User: Which surface of the target, a Uma2 family endonuclease from Pseudomonadota, does this minibinder cover?

Target: MEWSEVVDNPMFANLPFKIELTRFGKVLMSPASNEHGYIQSRLVTQFGKKENGIVITECSIQTAEGVKVADVAWLSDDFVKQHGFTTPYPKAPELCVEIMPPSNSMVEMNEKIQLYLATGAVEVWVVHGLDKIECHSKSGIIEQSNIFPNL

Starting binder: SEEEFQELLEKVLDIVTDLVDEFQDEYPDVELYFDIDPDDNSLELYYSDDDDGSNGFTVIIPFDPDDNEDQLYDVVKFVENFNEYIDAELRNQ

Modelled complex:
Amino acid sequence: MEWSEVVDNPMFANLPFKIELTRFGKVLMSPASNEHGYIQSRLVTQFGKKENGIVITECSIQTAEGVKVADVAWLSDDFVKQHGFTTPYPKAPELCVEIMPPSNSMVEMNEKIQLYLATGAVEVWVVHGLDKIECHSKSGIIEQSNIFPNL
Amino acid sequence: SEEEFQELLEKVLDIVTDLVDEFQDEYPDVELYFDIDPDDNSLELYYSDDDDGSNGFTVIIPFDPDDNEDQLYDVVKFVENFNEYIDAELRNQ
Repeated sequence: MEWSEVVDNPMFANLPFKIELTRFGKVLMSPASNEHGYIQSRLVTQFGKKENGIVITECSIQTAEGVKVADVAWLSDDFVKQHGFTTPYPKAPELCVEIMPPSNSMVEMNEKIQLYLATGAVEVWVVHGLDKIECHSKSGIIEQSNIFPNL
Repeated sequence: SEEEFQELLEKVLDIVTDLVDEFQDEYPDVELYFDIDPDDNSLELYYSDDDDGSNGFTVIIPFDPDDNEDQLYDVVKFVENFNEYIDAELRNQ
């Protein structure tokens, strides 16, 4: 199954699931909690304070392991100029955010972090709660974001 | 707990089985089945409307093992919406 077939299919519309594609074209549907939605909305508010760039929720990105969807993404003006709103994006935005439920495996999350970085992301955040944000770069975990240094 | 998760999983499976069986009774020529992988905590739903499966697709729905009842019932809602969508597509043929 291709991403365009997922996006255009009403069966997947308005579901309380995050939808991704595996590299084999299977549709992966992940349930999301109300806490996930709250954290997501708070991050969008904070990212929206930046004077440049844009914020996208549920940002679809073509990776080597299928179409992955960042819970929140921040895109520079240059990224938007080059890629518009192509769906899925052929390159990861500069900042990709994954909101992690308390029970998820860090092994699977670390794989997703490396996929975003390999696909062009500058920073990948893993958010365990608004008080616990891990910022990952190609250099490893960094203590302060270069994109949002005061968060 | 593990016991609470297994009880909830069994309840979801009973509901999903009934939904799939009801759909399969109405459309006996359609291939529709689901499977649970307890090691991966996921439900796999397969649909095909042809004999060779070339036009079929697979949906994977993972469970959160620490999940509450609401998240597993969202899986049930997906199966209901899936059945309604496929029913509408088959009636428009």

Model: The binder's third strand pairs with the target strand around Val27 to Met29, while its second helix covers a greasy patch formed by target Met11, Phe12, Leu15 and Phe17. All structures and binding changes here come from prediction, not from experiment.

User: The first trial changes binder Asp67 to Thr, in a loop without steady target contact, and Asn81 to Lys, on the helix beside target Leu15. What happens?

Model: Predicted affinity rises, and both mutations enter the baseline. Lys81 hydrogen-bonds to the target backbone at Pro10 and Ala13 and touches Met11. Thr67 stays clear, so lysine's reach is the likelier cause, though it is not tested alone.

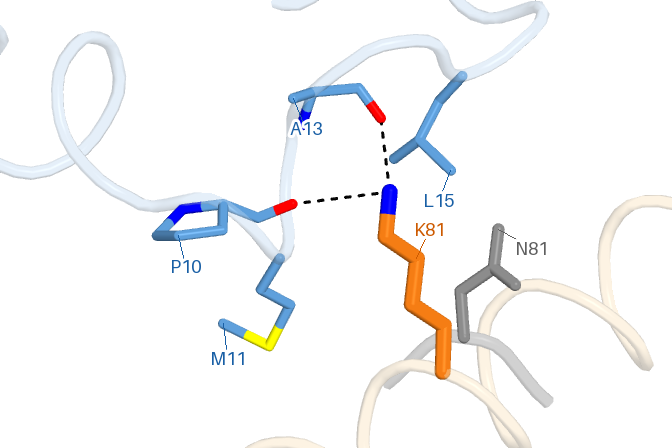
Asn81 to Lys near target Pro10, Met11, Ala13 and Leu15, with the old side chain gray, the new orange and target residues blue. Each close-up shows one of several predicted models, with close polar atoms joined by dashes; the text goes by what most predictions agree on, which may be fewer bonds.

User: What about Asn55 to Thr, in a loop off the interface, with Phe57 to Val, where the ring meets target Met1 and Met11?

Model: The pair is predicted to bind worse. Thr55 makes no steady contact, and Val57 keeps only Met1, probably being too short to reach Met11.

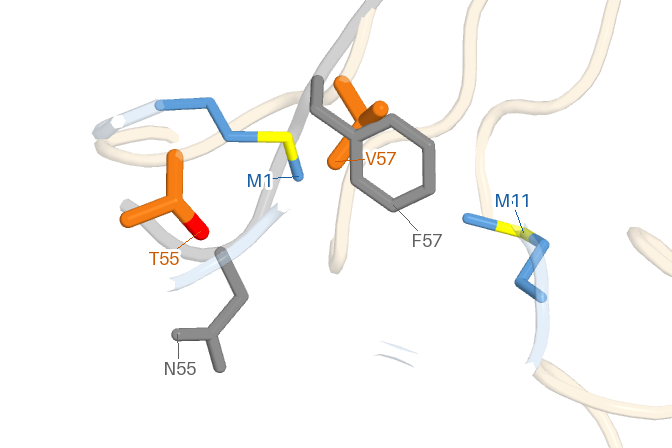
Phe57 to Val and Asn55 to Thr, with target Met1 and Met11.

User: On the pairing strand, Ile61 grazes target Phe17 and Met29, and Pro62 rests against Leu28 and Ser30. What of Ile61 to Leu with Pro62 to Thr?

Model: Predicted binding is about the same, so the baseline stays. Leu61 grazes the same residues. Thr62 gains hydrogen bonds to the Met29 backbone but gives up proline's contacts, perhaps an even trade.

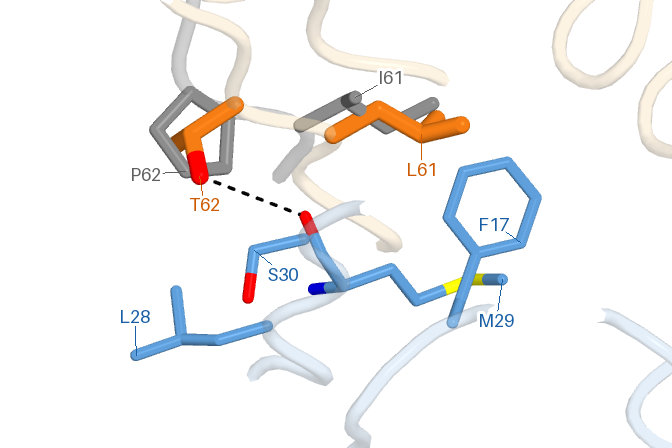
Pro62 to Thr and Ile61 to Leu, with target Phe17, Leu28, Met29 and Ser30.

User: Binder Lys81 bonds to the target backbone and touches Met11. How does Lys81 to Trp fare?

Model: Predicted affinity falls. Tryptophan lies against Pro10 and Met11 without those hydrogen bonds, and binder Asp64 loses target Ser103. A flexible hydrogen-bond donor seems to suit this spot better than a bulky ring.

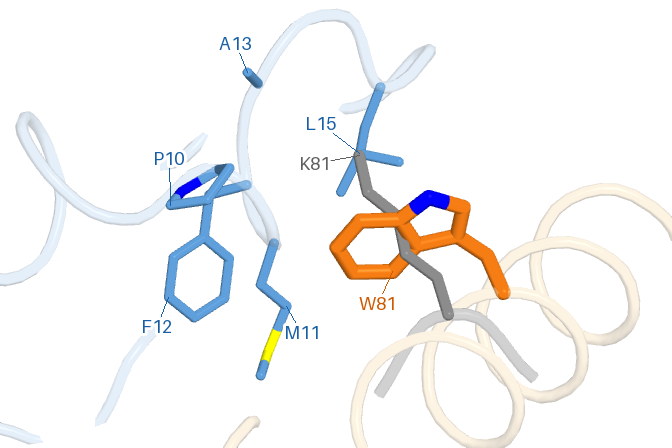
Lys81 to Trp, with target Pro10 through Ala13 and Leu15.

User: And Pro62 to His alone, replacing the proline against target Leu28 and Ser30?

Model: This is predicted to bind better and becomes the baseline. Unlike proline, histidine has a backbone NH, and it extends the strand pairing at target Met29, although binder Glu44 loses its salt bridge to Lys26. The extension may help, but Thr62 made that bond too, without a net gain alongside Leu61.

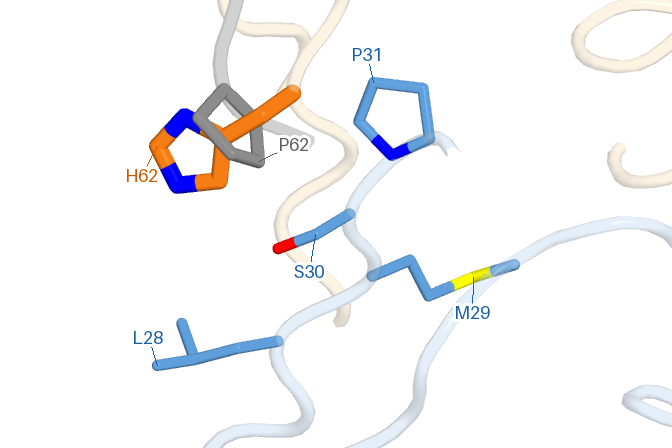
Pro62 to His, with target Leu28 through Pro31.

User: What does Phe57 to Val do by itself, at the contact with target Met1 and Met11?

Model: Predicted binding is weaker. Valine again loses Met11, with no other contact changing, which suggests that the large ring is needed to span both methionines.

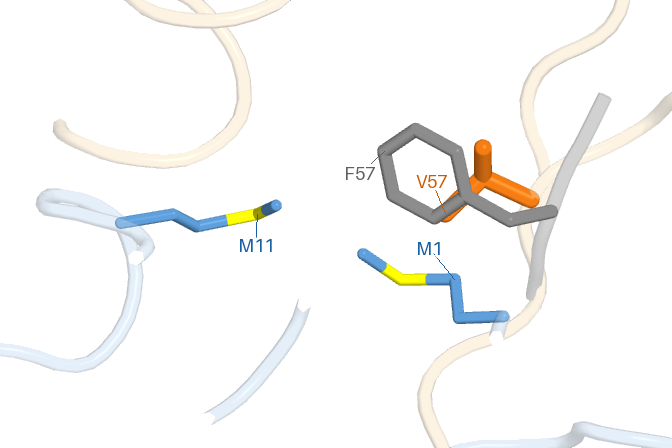
Phe57 to Val, with target Met1 and Met11.

User: Gln71, on the binder helix, touches target Pro31. What follows from Gln71 to Glu?

Model: The variant is predicted to bind worse. Glu71 shifts to target Ser33, and binder Ile61 loses Phe17 and Met29, though the helix picks up contact with Phe17. A charge may be harder to accommodate here than a neutral amide.

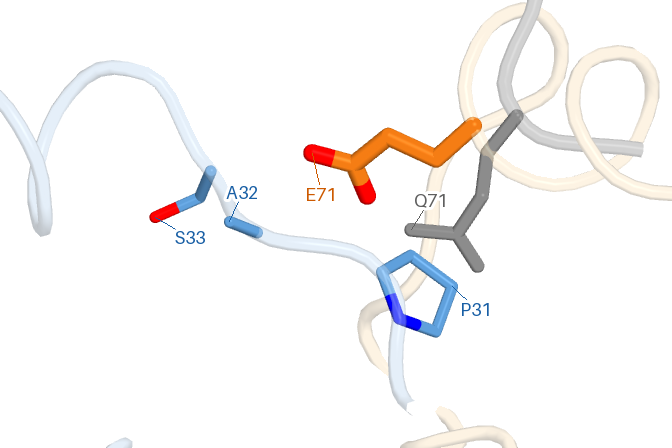
Gln71 to Glu, with target Pro31, Ala32 and Ser33.

User: Next come Ile61 to Thr, against target Phe17 and Met29, and Phe82 to Leu, against Met11.

Model: Predicted affinity falls sharply, and the model cannot place the binder reliably, so there are no contacts to read. A polar threonine in a greasy site could be responsible, but the mutations are not separated.

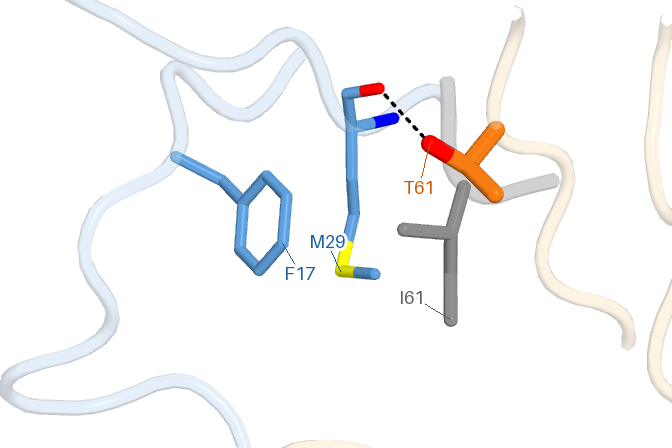
Ile61 to Thr, with target Phe17 and Met29.

User: Binder His62 pairs with target Met29, Pro65 has no steady contact, and Phe82 touches Met11. What about His62 to Leu, Pro65 to Lys and Phe82 to Met together?

Model: Predicted binding is stronger, and all three join the baseline. Leu62 keeps the backbone bond and adds contact with target Leu28, Met82 still meets Met11, and Lys65 stays clear. Binder Glu44 regains its salt bridge. Leucine's nonpolar fit is a plausible contributor, but no single mutation can take the credit.

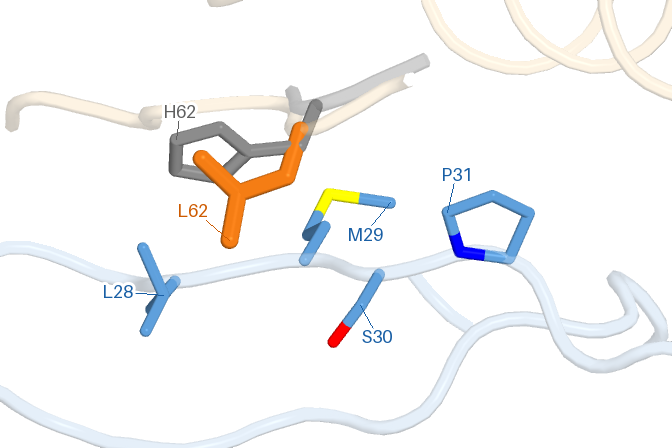
His62 to Leu, with target Leu28 through Pro31.

User: Asp66, in a binder loop, only brushes target Pro102. What does Asp66 to Phe bring?

Model: Predicted affinity holds steady. The ring settles against Pro102 and Ser103, but covering this loop apparently adds little.

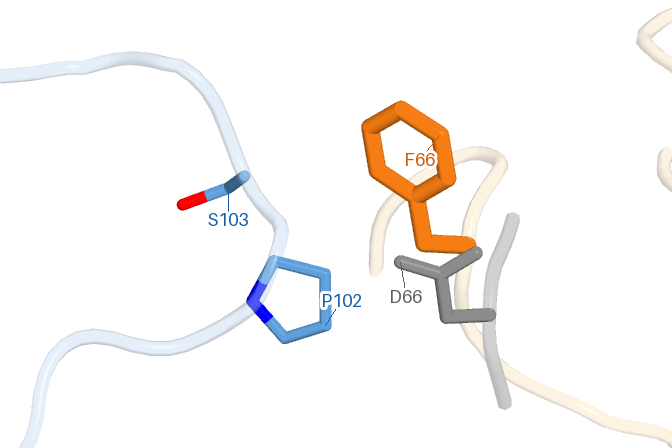
Asp66 to Phe, with target Pro102 and Ser103.

User: How about Gly56 to Asn, which has no steady contact to lose, with Asp64 to Tyr, where aspartate hydrogen-bonds to target Ser103?

Model: Predicted binding is essentially unchanged. Asn56 stays off the target, while Tyr64 exchanges Ser103 for Pro31 and Pro101. Ring contacts may offset the lost bond.

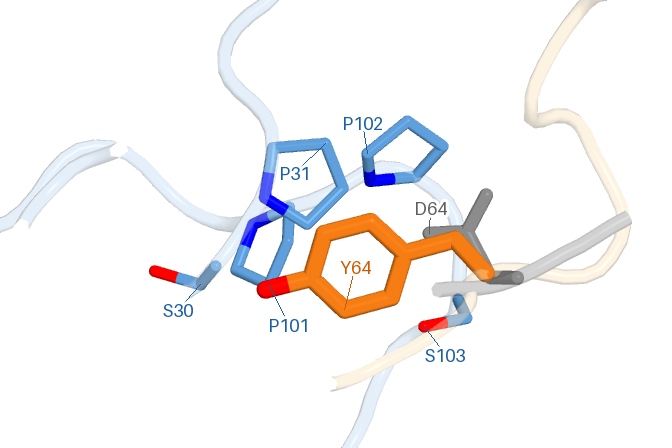
Asp64 to Tyr, with target Ser30, Pro31 and Pro101 through Ser103.

User: Now Phe57 to Asn, at target Met1 and Met11, with Ile60 to Leu. Ile60 touches Lys26 and Leu28 and pairs with the Val27 and Met29 backbone.

Model: This is predicted to bind far worse. Leu60 keeps isoleucine's contacts, while Asn57 loses Met11. A small polar group probably suits the methionines poorly, though leucine's lower preference for strands could contribute.

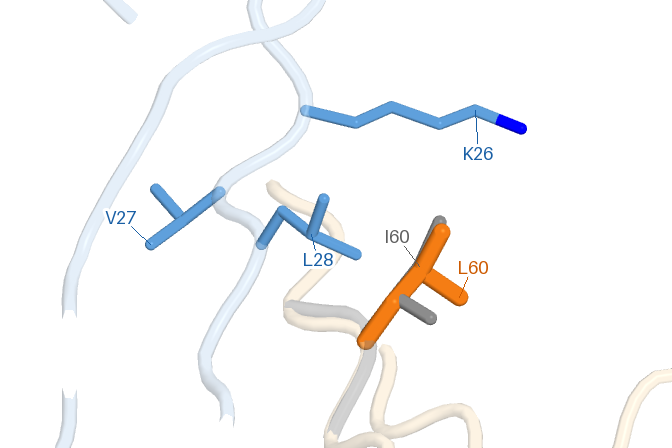
Ile60 to Leu, with target Lys26, Val27 and Leu28.

User: What about Asn55 to Thr alone, in the binder loop off the interface?

Model: Predicted affinity stays level. Thr55 also has no steady contact, which supports blaming Val57 for the earlier paired loss.

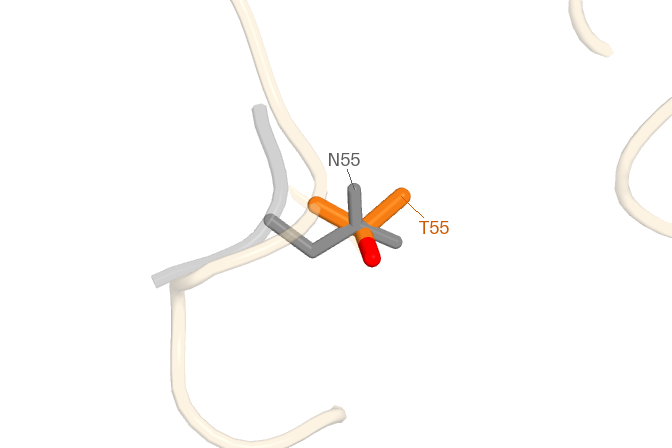
Asn55 to Thr, with no target residue close enough to draw.

User: Asp74, on the binder helix, lies against target Pro16 and Phe17. What happens with Asp74 to Glu?

Model: Predicted binding is much the same. Glutamate keeps both contacts, while elsewhere the helix gains hydrogen bonds and loses some contact with Leu15. Either acid seems to fit.

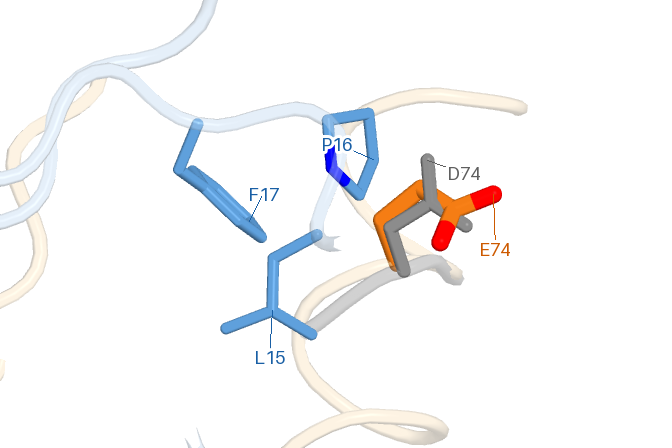
Asp74 to Glu, with target Leu15, Pro16 and Phe17.

User: Binder Glu44 forms a salt bridge with target Lys26, and Ile60 touches Lys26 and Leu28. What of Glu44 to His with Ile60 to Trp?

Model: Predicted affinity drops. His44 leaves the target, and although Trp60 keeps the strand contacts, binder Leu62 loses Leu28. Either the missing charge pair or crowding could be responsible.

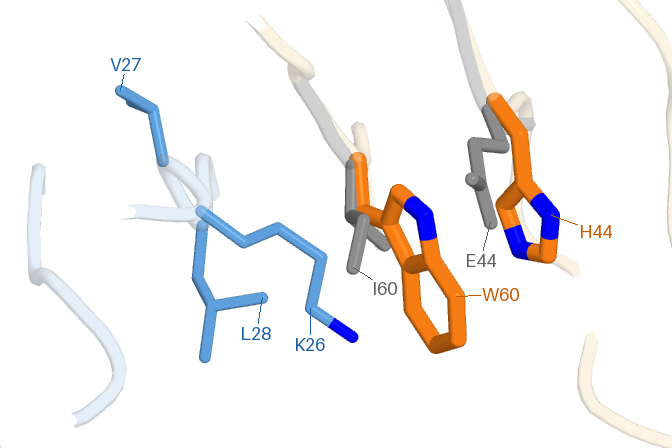
Ile60 to Trp and Glu44 to His, with target Lys26, Val27 and Leu28.

User: Suppose Phe57 to Val, at target Met1 and Met11, comes with Ile61 to Leu, at Met29?

Model: The pair is predicted to bind worse. Leu61 adds target Phe17, but that apparently cannot make up for Val57 losing Met11.

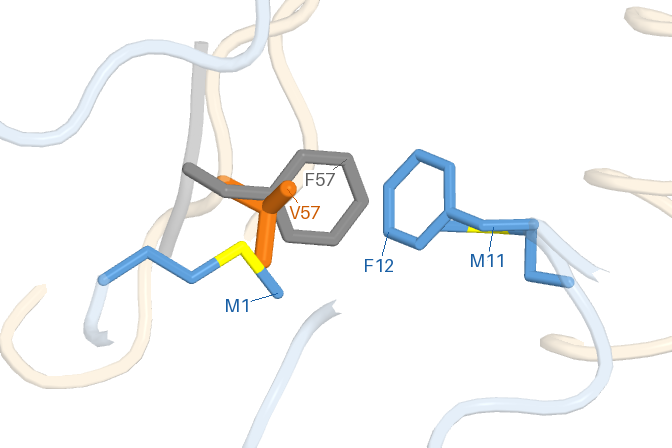
Phe57 to Val, with target Met1, Met11 and Phe12.

User: And Phe57 to Val and Ile61 to Leu at those same contacts, plus Asp66 to Phe beside target Pro102?

Model: Predicted binding is far weaker. Val57 and Leu61 behave as before, but Phe66 now meets Phe17 and Pro31, and binder Asp64 loses its bond to Ser103. The loop may rearrange unfavorably in this combination, since Phe66 alone was neutral.

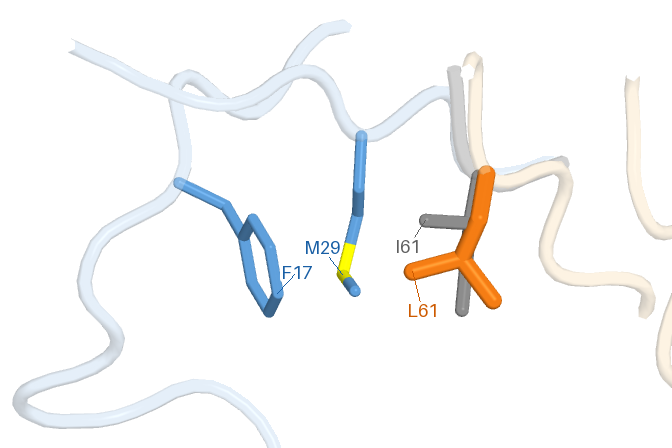
Ile61 to Leu, with target Phe17 and Met29.

User: What about Glu3 to Ala, on the binder's first helix with no steady target contact, plus Asp66 to Phe beside target Pro102?

Model: Predicted affinity shows no real change. Ala3 stays off the target and Phe66 touches Ser103, again with no apparent benefit.

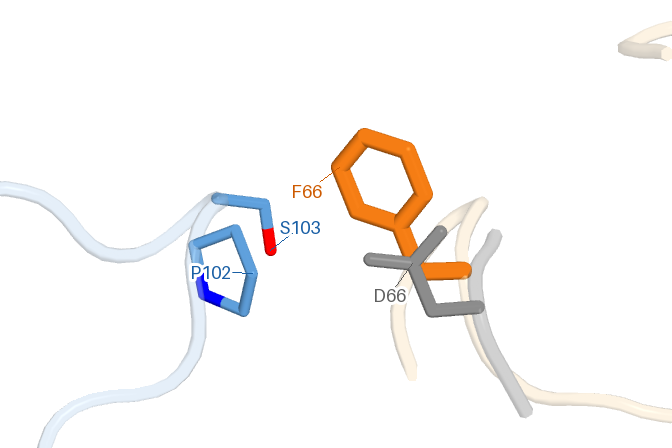
Asp66 to Phe, with target Pro102 and Ser103.

User: Which design is best overall, and what does this target want?

Model: The best carries Pro62 to Leu, Pro65 to Lys, Asp67 to Thr, Asn81 to Lys and Phe82 to Met. It is predicted to bind far better than the start, with a confidently modelled interface.

Final binder: SEEEFQELLEKVLDIVTDLVDEFQDEYPDVELYFDIDPDDNSLELYYSDDDDGSNGFTVIILFDKDTNEDQLYDVVKFVEKMNEYIDAELRNQ

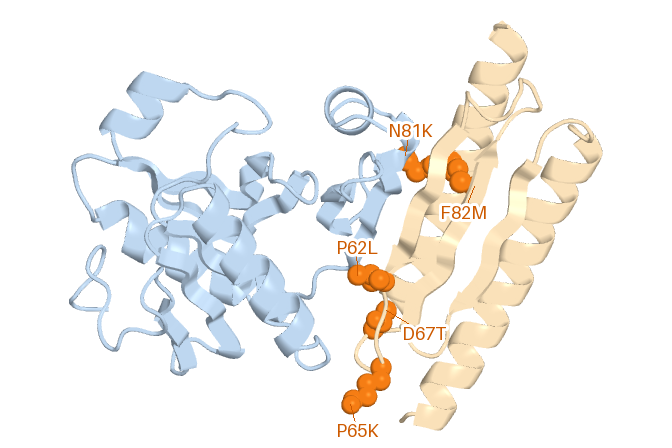
The final complex, with the target pale blue, the binder pale orange and side chains that differ from the start as orange spheres.

The predictions favor a binder strand whose positions 58, 60 and 62 pair with target Val27 and Met29, with a backbone NH at 62, as leucine supplies. They favor a large hydrophobic ring at 57 for Met11 and nonpolar side chains at 59 through 62. On the helix, Phe78, Met82 and Tyr85 cover the greasy patch, while the preferred choices are neutral glutamine at 71 and a long donor such as lysine at 81. Keeping Glu44 opposite target Lys26 looks prudent.

They disfavor valine at 57, glutamate at 71 and tryptophan at 81. Asn57, Thr61 and Trp60 are suspect, though each appears only alongside another mutation. Extra aromatic rings at loop positions 64 and 66 bring no predicted gain.